# Editing a helical minibinder against a Paenibacillus serine/threonine protein kinase

The starting design was an 85-residue helical minibinder that lay against a largely helical surface of its target, a serine/threonine protein kinase from Paenibacillus (possibly a single domain of it). All structures and outcomes described here were computed, not measured.

Target sequence: MKQSIVKCPGCGLLLPNQYFAEPARFHASGECNELFNQLSYYTAAHGKPEFIHQLALDCYGAQHSGGVTKAITTAFSLIGLYLVEEHGFTGKQVQQVHMALGRSKTVWPELVPPRESAPVTVQDVLNTEAGDNRDAMIRKWVSAVWASWAYAHDWAREAVKPYI

Starting design: NEEEEEKEKYKKFQKEKEELFKEVKELRKKKKKGKIDKKELKKVIEKILKFIKNNYPDQYEDMLKFYEELDDLEAVLEFLEYKYL

The predicted pose of the binder on its target:
């Protein structure tokens, strides 16, 4: 039987159609978001003290910005990617900065997603062997997504400056 | 077998997450209608904190402090939804 293909509106990932509903939180296909749910379970189950889930969340949030994705998700994701890539922060350190930002009553801008998506996706991460190799792939995912947002780098730097 | 057990654990985790997200959506609908109260908001936040305690134990103490220290419960809810749901 012929199976149709669904293209993720955020990251462009092509997956066999499983008739999953589009998620409410992210500008993504249901099939792509199911992969992120699986990754989230992995990062929860592997309760690492450095909180690598934060890195995965920021990659996914930035890569699936626009549409239904809330402005705060995109903004926090970009700030998180900046902190990891440019300052070497762990996910736990990013979380502390996000908590400080969350205490503010800032209205976050609607940042325009890049036209071309990063070449690394949640599928690449899940296809990598669990453990250190997968953690390293998550870090490659950070670098790829951050690079795809090059025009917003200055914005992220200025937005987080008072908090670091 | 271990593979089937892991699939069941994932399904439970995902079901818990989806149920909490639905509760947050219901709160947001009530807020738009002017019907939300502080007690109801705290109840949902505390359910999310229990989910965090069970699934992200390394994060629980920080999130509990965040909840306890911030007067703006809607900001707390939005933050926890972003991070964990």
């Amino acid at each position: 039987m012929k199976q149709s293909i669904v293209k993720c509106p955020g990251c462009g990932l092509l997956l066999p159609n499983q008739y999953f509903a589009e998620p409410a939180r992210f500008h993504a296909s249901g099939e792509c978001n199911e992969l992120f749910n699986q990754l989230s379970y992995y990062t929860a189950a592997h309760g690492k003290p450095e909180f690598i889930h934060q890195l995965a969340l920021d990659c996914y949030g930035a890569q699936h910005s626009g549409g239904v994705t809330k402005a705060i998700t995109t903004a926090f994701s970009l700030i998180g990617l900046y902190l990891v890539e440019e300052h070497g922060f762990t996910g736990k350190q990013v979380q502390q900065v996000h908590m400080a930002l969350g205490r503010s009553k800032t209205v976050w801008p609607e940042l325009v997603p890049p036209r071309e998506s990063a070449p690394v996706t949640v599928q690449d991460v899940l296809n990598t062997e669990a453990g250190d190799n997968r953690d390293a792939m998550i870090r490659k995912w950070v670098s790829a997504v951050w690079a795809s947002w090059a025009y917003a780098h200055d914005w992220a730097r200025e937005a987080v400056k008072p908090y670091i | 077998n271990e593979e089937e057990e892991e699939k069941e654990k994932y399904k439970k985790f995902q079901k818990e997450k989806e149920e909490l997200f639905k509760e947050v959506k219901e709160l947001r609908k009530k807020k738009k209608k002017g019907k939300i109260d502080k007690k109801e908001l705290k109840k949902v936040i505390e359910k999310i904190l229990k989910f965090i305690k069970n699934n992200y134990p390394d994060q629980y103490e920080d999130m509990l402090k965040f909840y306890e220290e911030l007067d703006d419960l809607e900001a707390v809810l939005e933050f926890l939804e972003y991070k964990y749901l």

Binder helix 1 ran past target N37, Y41 and A44, and binder loop residue Y56 rested on target A44, F51 and H53. Helix 3 of the binder faced target Q95, M99 and R103. Near the end of helix 4, binder Y82, K83 and Y84 hydrogen-bonded to the target around Q54, D58, Q95 and H98. A script chose the edits, all in the binder, and each step was made on and compared with the best design so far, the current lead.

## Step 1. K83D + Y84I

Predicted affinity fell with K83D + Y84I, so the starting design remained the current lead. Aspartate kept the hydrogen bond to target H98, lost those to H53 and Q54, and brought a negative charge close to target D58. Isoleucine gave up the tyrosine's packing on target F51 and its bond to Q95. Either edit could have been responsible.

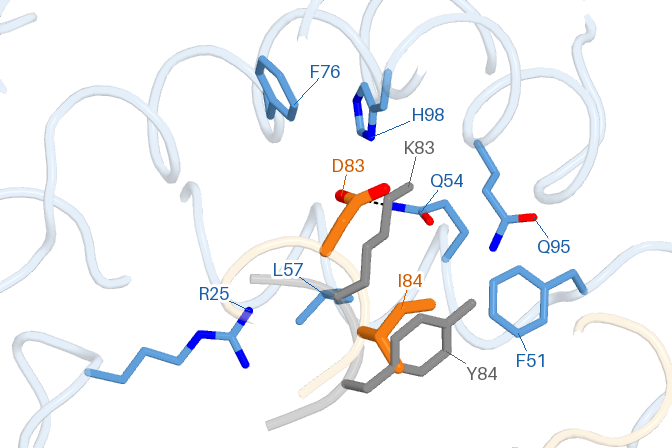
K83D + Y84I near target F51, Q54, Q95 and H98, with old side chains in gray, new ones in orange and target residues in blue. In every panel, a dashed line is a polar contact in that particular model; the text goes by what most predictions agree on, which may be fewer bonds.

## Step 2. Q59M

Q59M, in helix 3, raised predicted affinity and was carried forward. Glutamine had packed on target F51 and hydrogen-bonded to Q95; methionine dropped that bond but lay against both F51 and K92. A flexible nonpolar side chain may have suited the ring and the lysine's hydrocarbon stem.

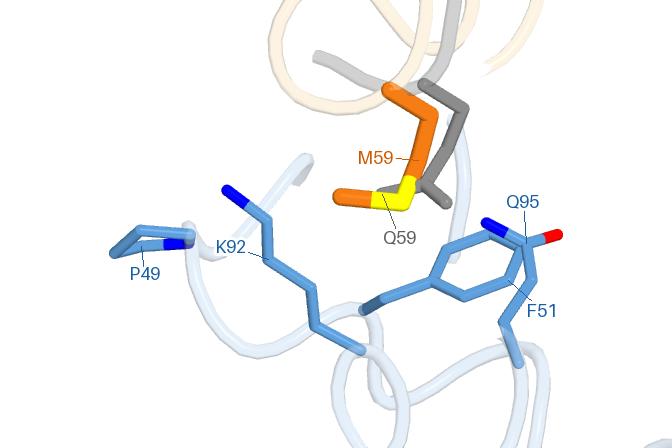
Q59M beside target F51, K92 and Q95.

## Step 3. F21L

F21L left predicted affinity about the same and was not kept. The helix 1 phenylalanine had rested on target loop residues A24 and R25, whereas leucine made no lasting contact, suggesting that this packing contributed little.

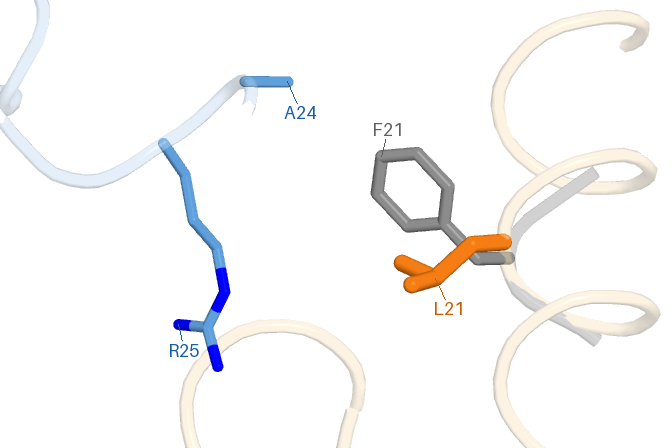
F21L near target A24 and R25.

## Step 4. Y56F + D58S

Y56F + D58S lowered predicted affinity and was discarded. Phenylalanine preserved the tyrosine's packing on target A44, F51 and H53. At binder position 58, in helix 3, aspartate had leaned on target P49, while serine only grazed G47 and K48. That was the more visible loss, though the edits were not separated.

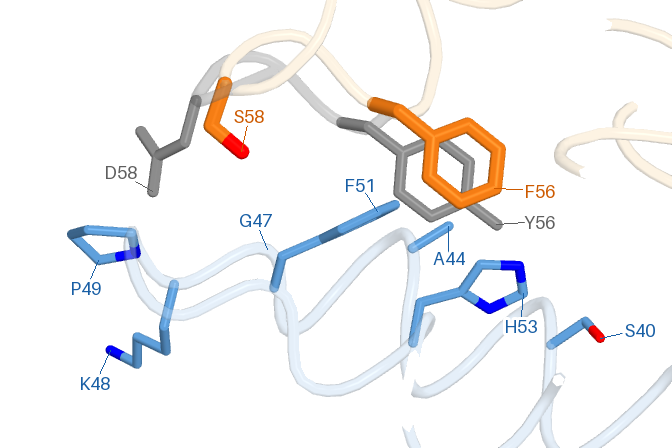
Y56F + D58S among target A44, P49, F51 and H53.

## Step 5. Y56M

With Y56M, predicted affinity fell, and the current lead stood. Methionine reached target A44 and H53 but not F51, and binder K83 lost its backbone bond to target H53 and its packing on H98. A flat ring probably filled this site better than a flexible chain.

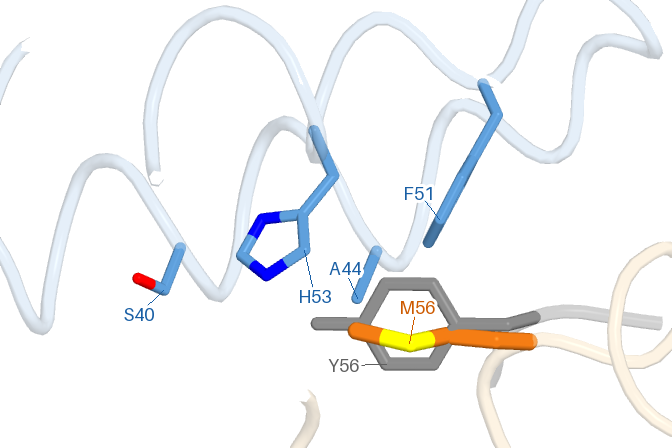
Y56M beside target A44, F51 and H53.

## Step 6. E6I + Y56L

Predicted affinity fell sharply after E6I + Y56L, which was rejected. In helix 1, isoleucine scarcely reached target Y41, to which glutamate had hydrogen-bonded. Leucine kept the tyrosine's packing partners, yet binder K83 loosened as in step 5, and binder Y82 left target L57. This was consistent with a preference for a ring at 56, but E6I may have shared the cost.

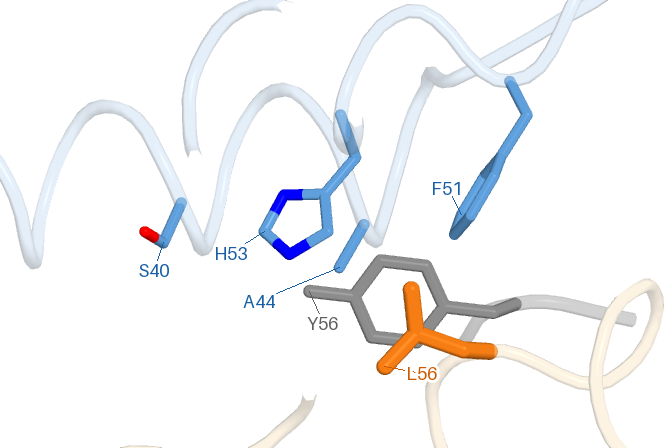
Y56L beside target A44, F51 and H53.

## Step 7. F66W

F66W made no appreciable difference to predicted affinity and was set aside. Both rings packed on target M99 from helix 3, and the larger one found no new partner.

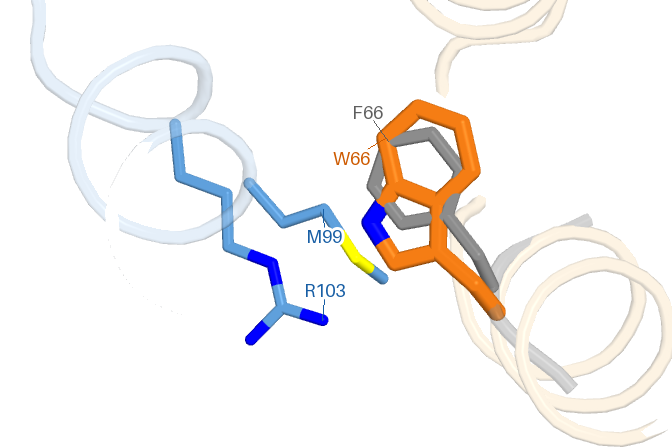
F66W near target M99 and R103.

## Step 8. M63N + K83H

Predicted affinity rose with M63N + K83H, and this design became the current lead. At 63, in helix 3, packing on target Q95 and M99 gave way to a hydrogen bond with Q95. Histidine retained the lysine's bonds to target H53, Q54 and H98, and now packed on F76 and Q95 as well as H98. A compact polar ring plausibly suited this partly aromatic, partly polar pocket, although neither edit could be credited alone.

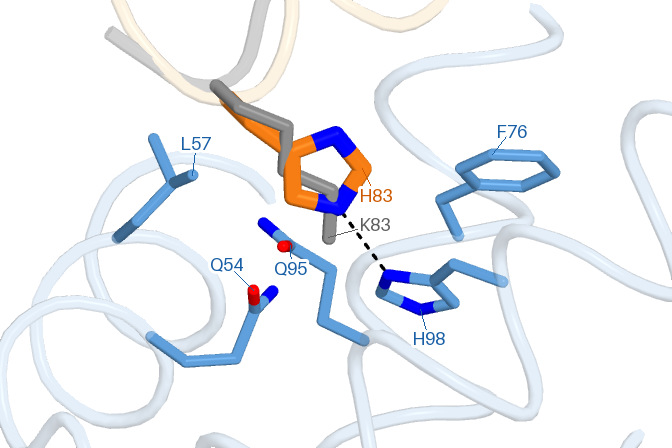
K83H among target Q54, F76, Q95 and H98.

## Step 9. Y84N

Y84N caused a fall in predicted affinity and was dropped. Asparagine only brushed target F51 and Q95, where tyrosine had packed on the first and hydrogen-bonded to the second. Like isoleucine in step 1, it seemed too short to span them.

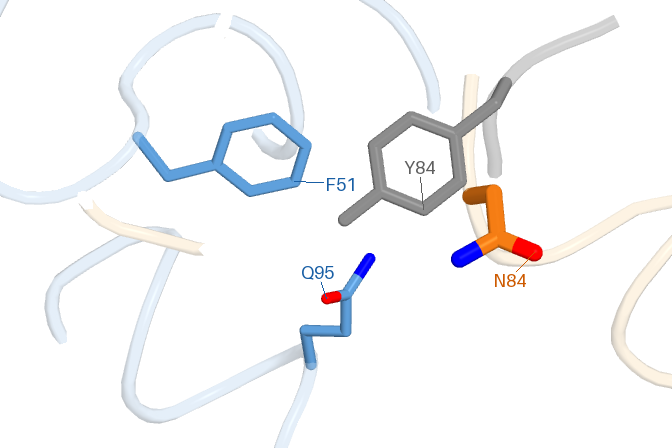
Y84N near target F51 and Q95.

## Step 10. Y10D + N63Q

The pair Y10D + N63Q reduced predicted affinity, leaving the current lead in place. Glutamine maintained the bond to target Q95. Aspartate, in helix 1, still touched target Y41 but lost the tyrosine's bond to E34 and its packing on N37 and Q38. A short acid near target E34 was a plausible, though unisolated, cause.

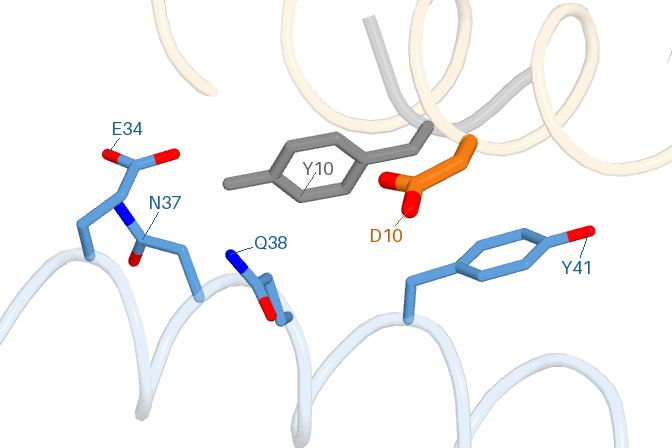
Y10D facing target E34, N37, Q38 and Y41.

## Step 11. Y56F + F79V

Predicted affinity held level under Y56F + F79V, and neither edit was kept. Phenylalanine again reproduced the packing at 56, hinting that the hydroxyl was dispensable and that D58S had been the costlier edit in step 4. In helix 4, valine touched target M99 but no longer Q95 or H98, with no evident net penalty.

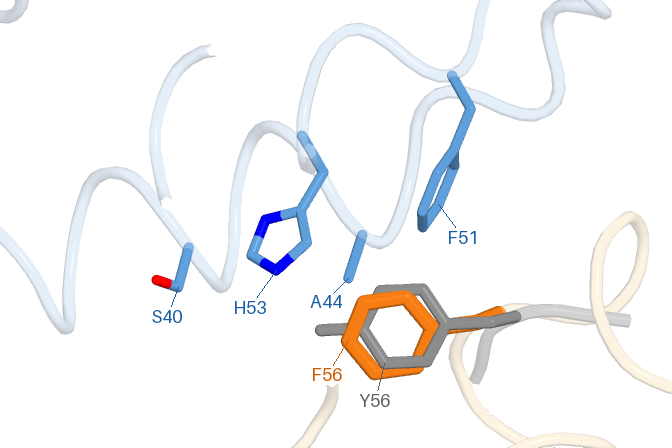
Y56F beside target A44, F51 and H53.

## Step 12. F21W + M59Q

F21W + M59Q gave roughly unchanged predicted affinity and was not adopted. Tryptophan sat on target A24 and R25 as phenylalanine had, while glutamine kept target F51 but lost K92 and Q95. The contacts did not explain why undoing step 2 cost so little; the tryptophan or the intervening edits may have compensated.

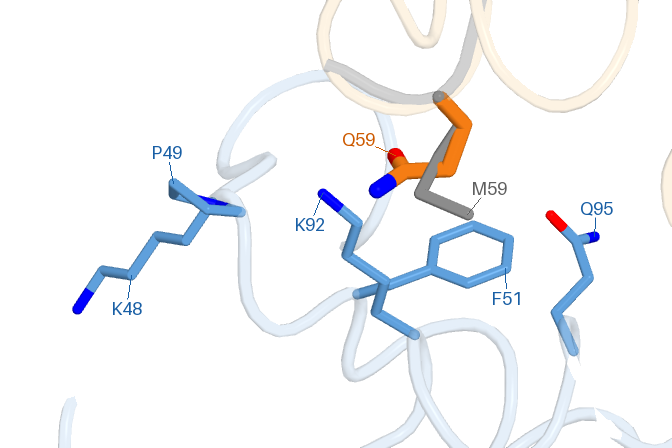
M59Q beside target F51, K92 and Q95.

## Step 13. R28S

After R28S, predicted affinity was essentially unchanged, and the arginine stayed. Serine removed a helix 1 positive charge near target K70 and made no stable contact of its own. The repulsion was presumably weak.

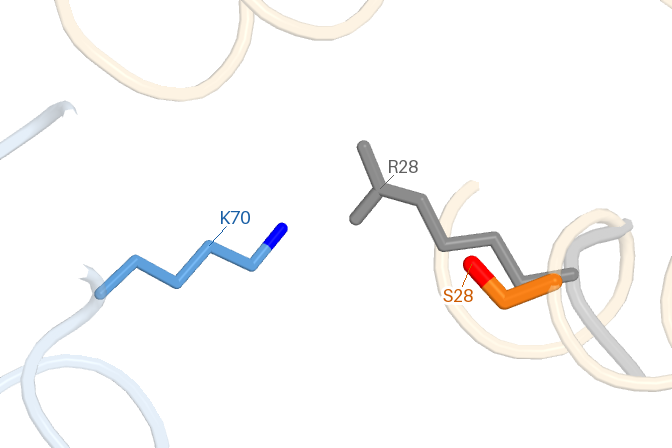
R28S near target K70.

## Step 14. K17Y

K17Y brought predicted affinity down and was discarded. Lysine had only skirted target N37 and S40, and tyrosine found no consistent partner. Along helix 1, binder F13, Q14 and F21 lost packing on target A44, N37 and R25, respectively, so the bulky ring may have unsettled the helix.

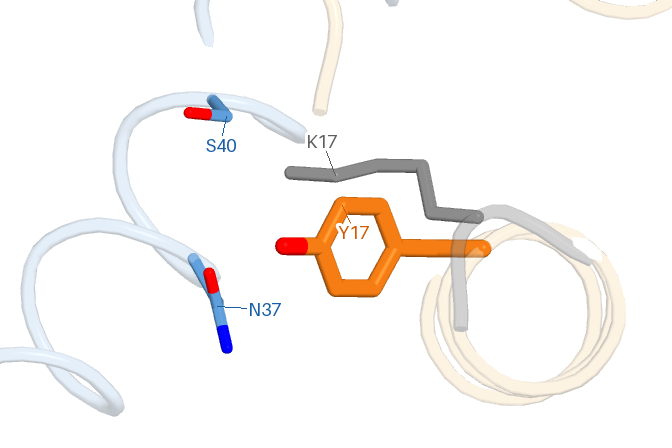
K17Y near target N37 and S40.

## Step 15. F21G + N55M

Predicted affinity neither rose nor fell appreciably with F21G + N55M, so the current lead was retained. Glycine abandoned target A24 and R25. In helix 2, methionine packed on target Y41 and on A44, which asparagine had hardly reached, but binder F13 lost A44. Gains and losses may have cancelled.

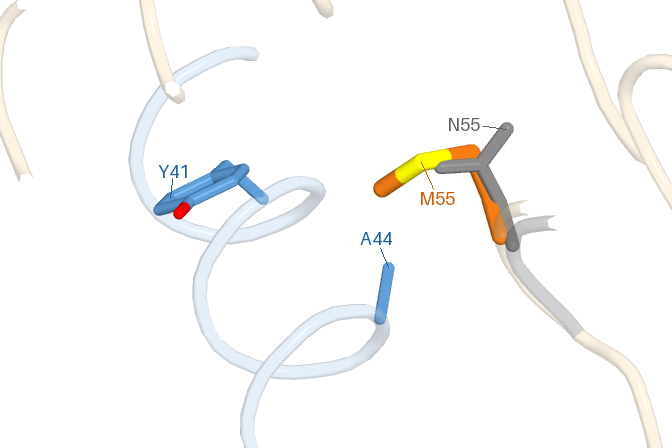
N55M beside target Y41 and A44.

## Step 16. Q14K + Y56F

Q14K + Y56F produced no clear shift in predicted affinity and was passed over. Lysine traded packing on target N37 for a salt bridge with E34, and phenylalanine kept the usual partners at 56. Binder H83 lost its backbone bond to target H53 and binder Y84 slipped off target F51, perhaps offsetting the new charge pair.

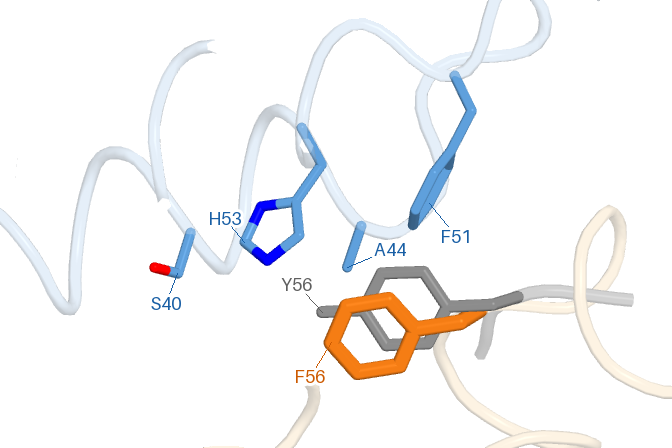
Y56F beside target A44, F51 and H53.

## Step 17. Y10L + Q14N

With Y10L + Q14N, predicted affinity stayed about level, and the edits were not kept. Leucine packed on target Q38 and Y41 but lost E34 and N37, while asparagine preserved the contact with N37 from position 14. Set against step 10, this suggested that uncharged bulk at 10 mattered more than the hydrogen bond.

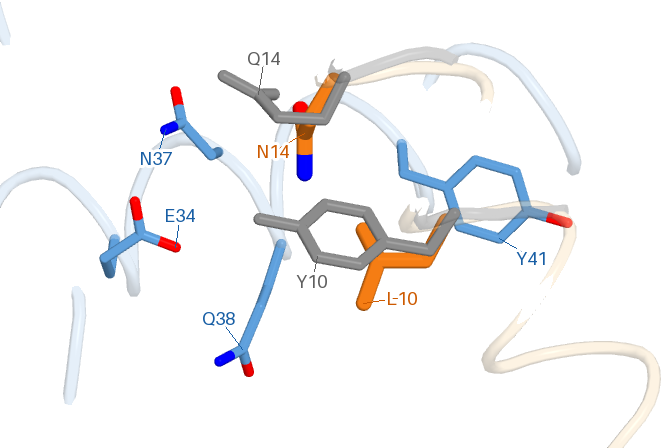
Y10L + Q14N facing target E34, N37, Q38 and Y41.

## The final design and what the target favors

The best design was that of step 8, carrying Q59M + M63N + K83H. Its modelled interface was confident, and its predicted affinity was far above that of the start.

Final design: NEEEEEKEKYKKFQKEKEELFKEVKELRKKKKKGKIDKKELKKVIEKILKFIKNNYPDMYEDNLKFYEELDDLEAVLEFLEYHYL

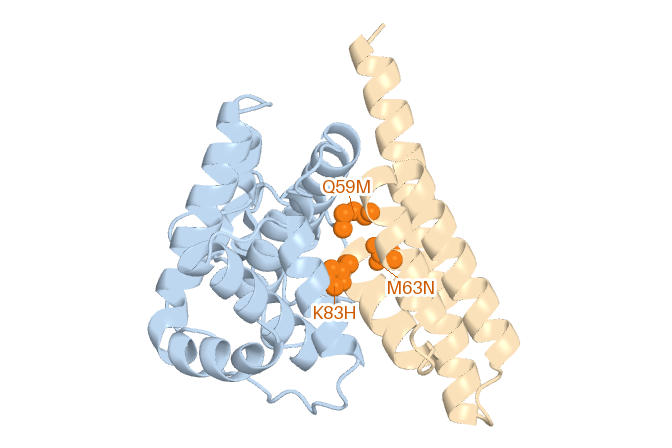
The whole final complex, with the target in pale blue, the binder in pale orange and side chains that differ from the start as orange spheres.

The predictions favored an interface built on the end of binder helix 4 and on side chains surrounding target F51. Histidine at 83, among target Q54, F76 and H98, was favored together with asparagine at 63, bonded to target Q95. Tyrosine suited 84, where it bridged target F51 and Q95, and an aromatic ring suited 56. Methionine helped at 59, though that benefit was less certain in the later design. Binder Y82 was extensively engaged but never varied. Position 10 accepted tyrosine or leucine, while the substitutions tried at 21, 28, 66 and 79 appeared to matter little.

The predictions argued against short side chains at 84, non-aromatic ones at 56 and tyrosine at 17. On the weaker evidence of paired edits, they also disfavored isoleucine at 6, serine at binder position 58, and aspartate at 10 or 83, close to the target's own acidic residues.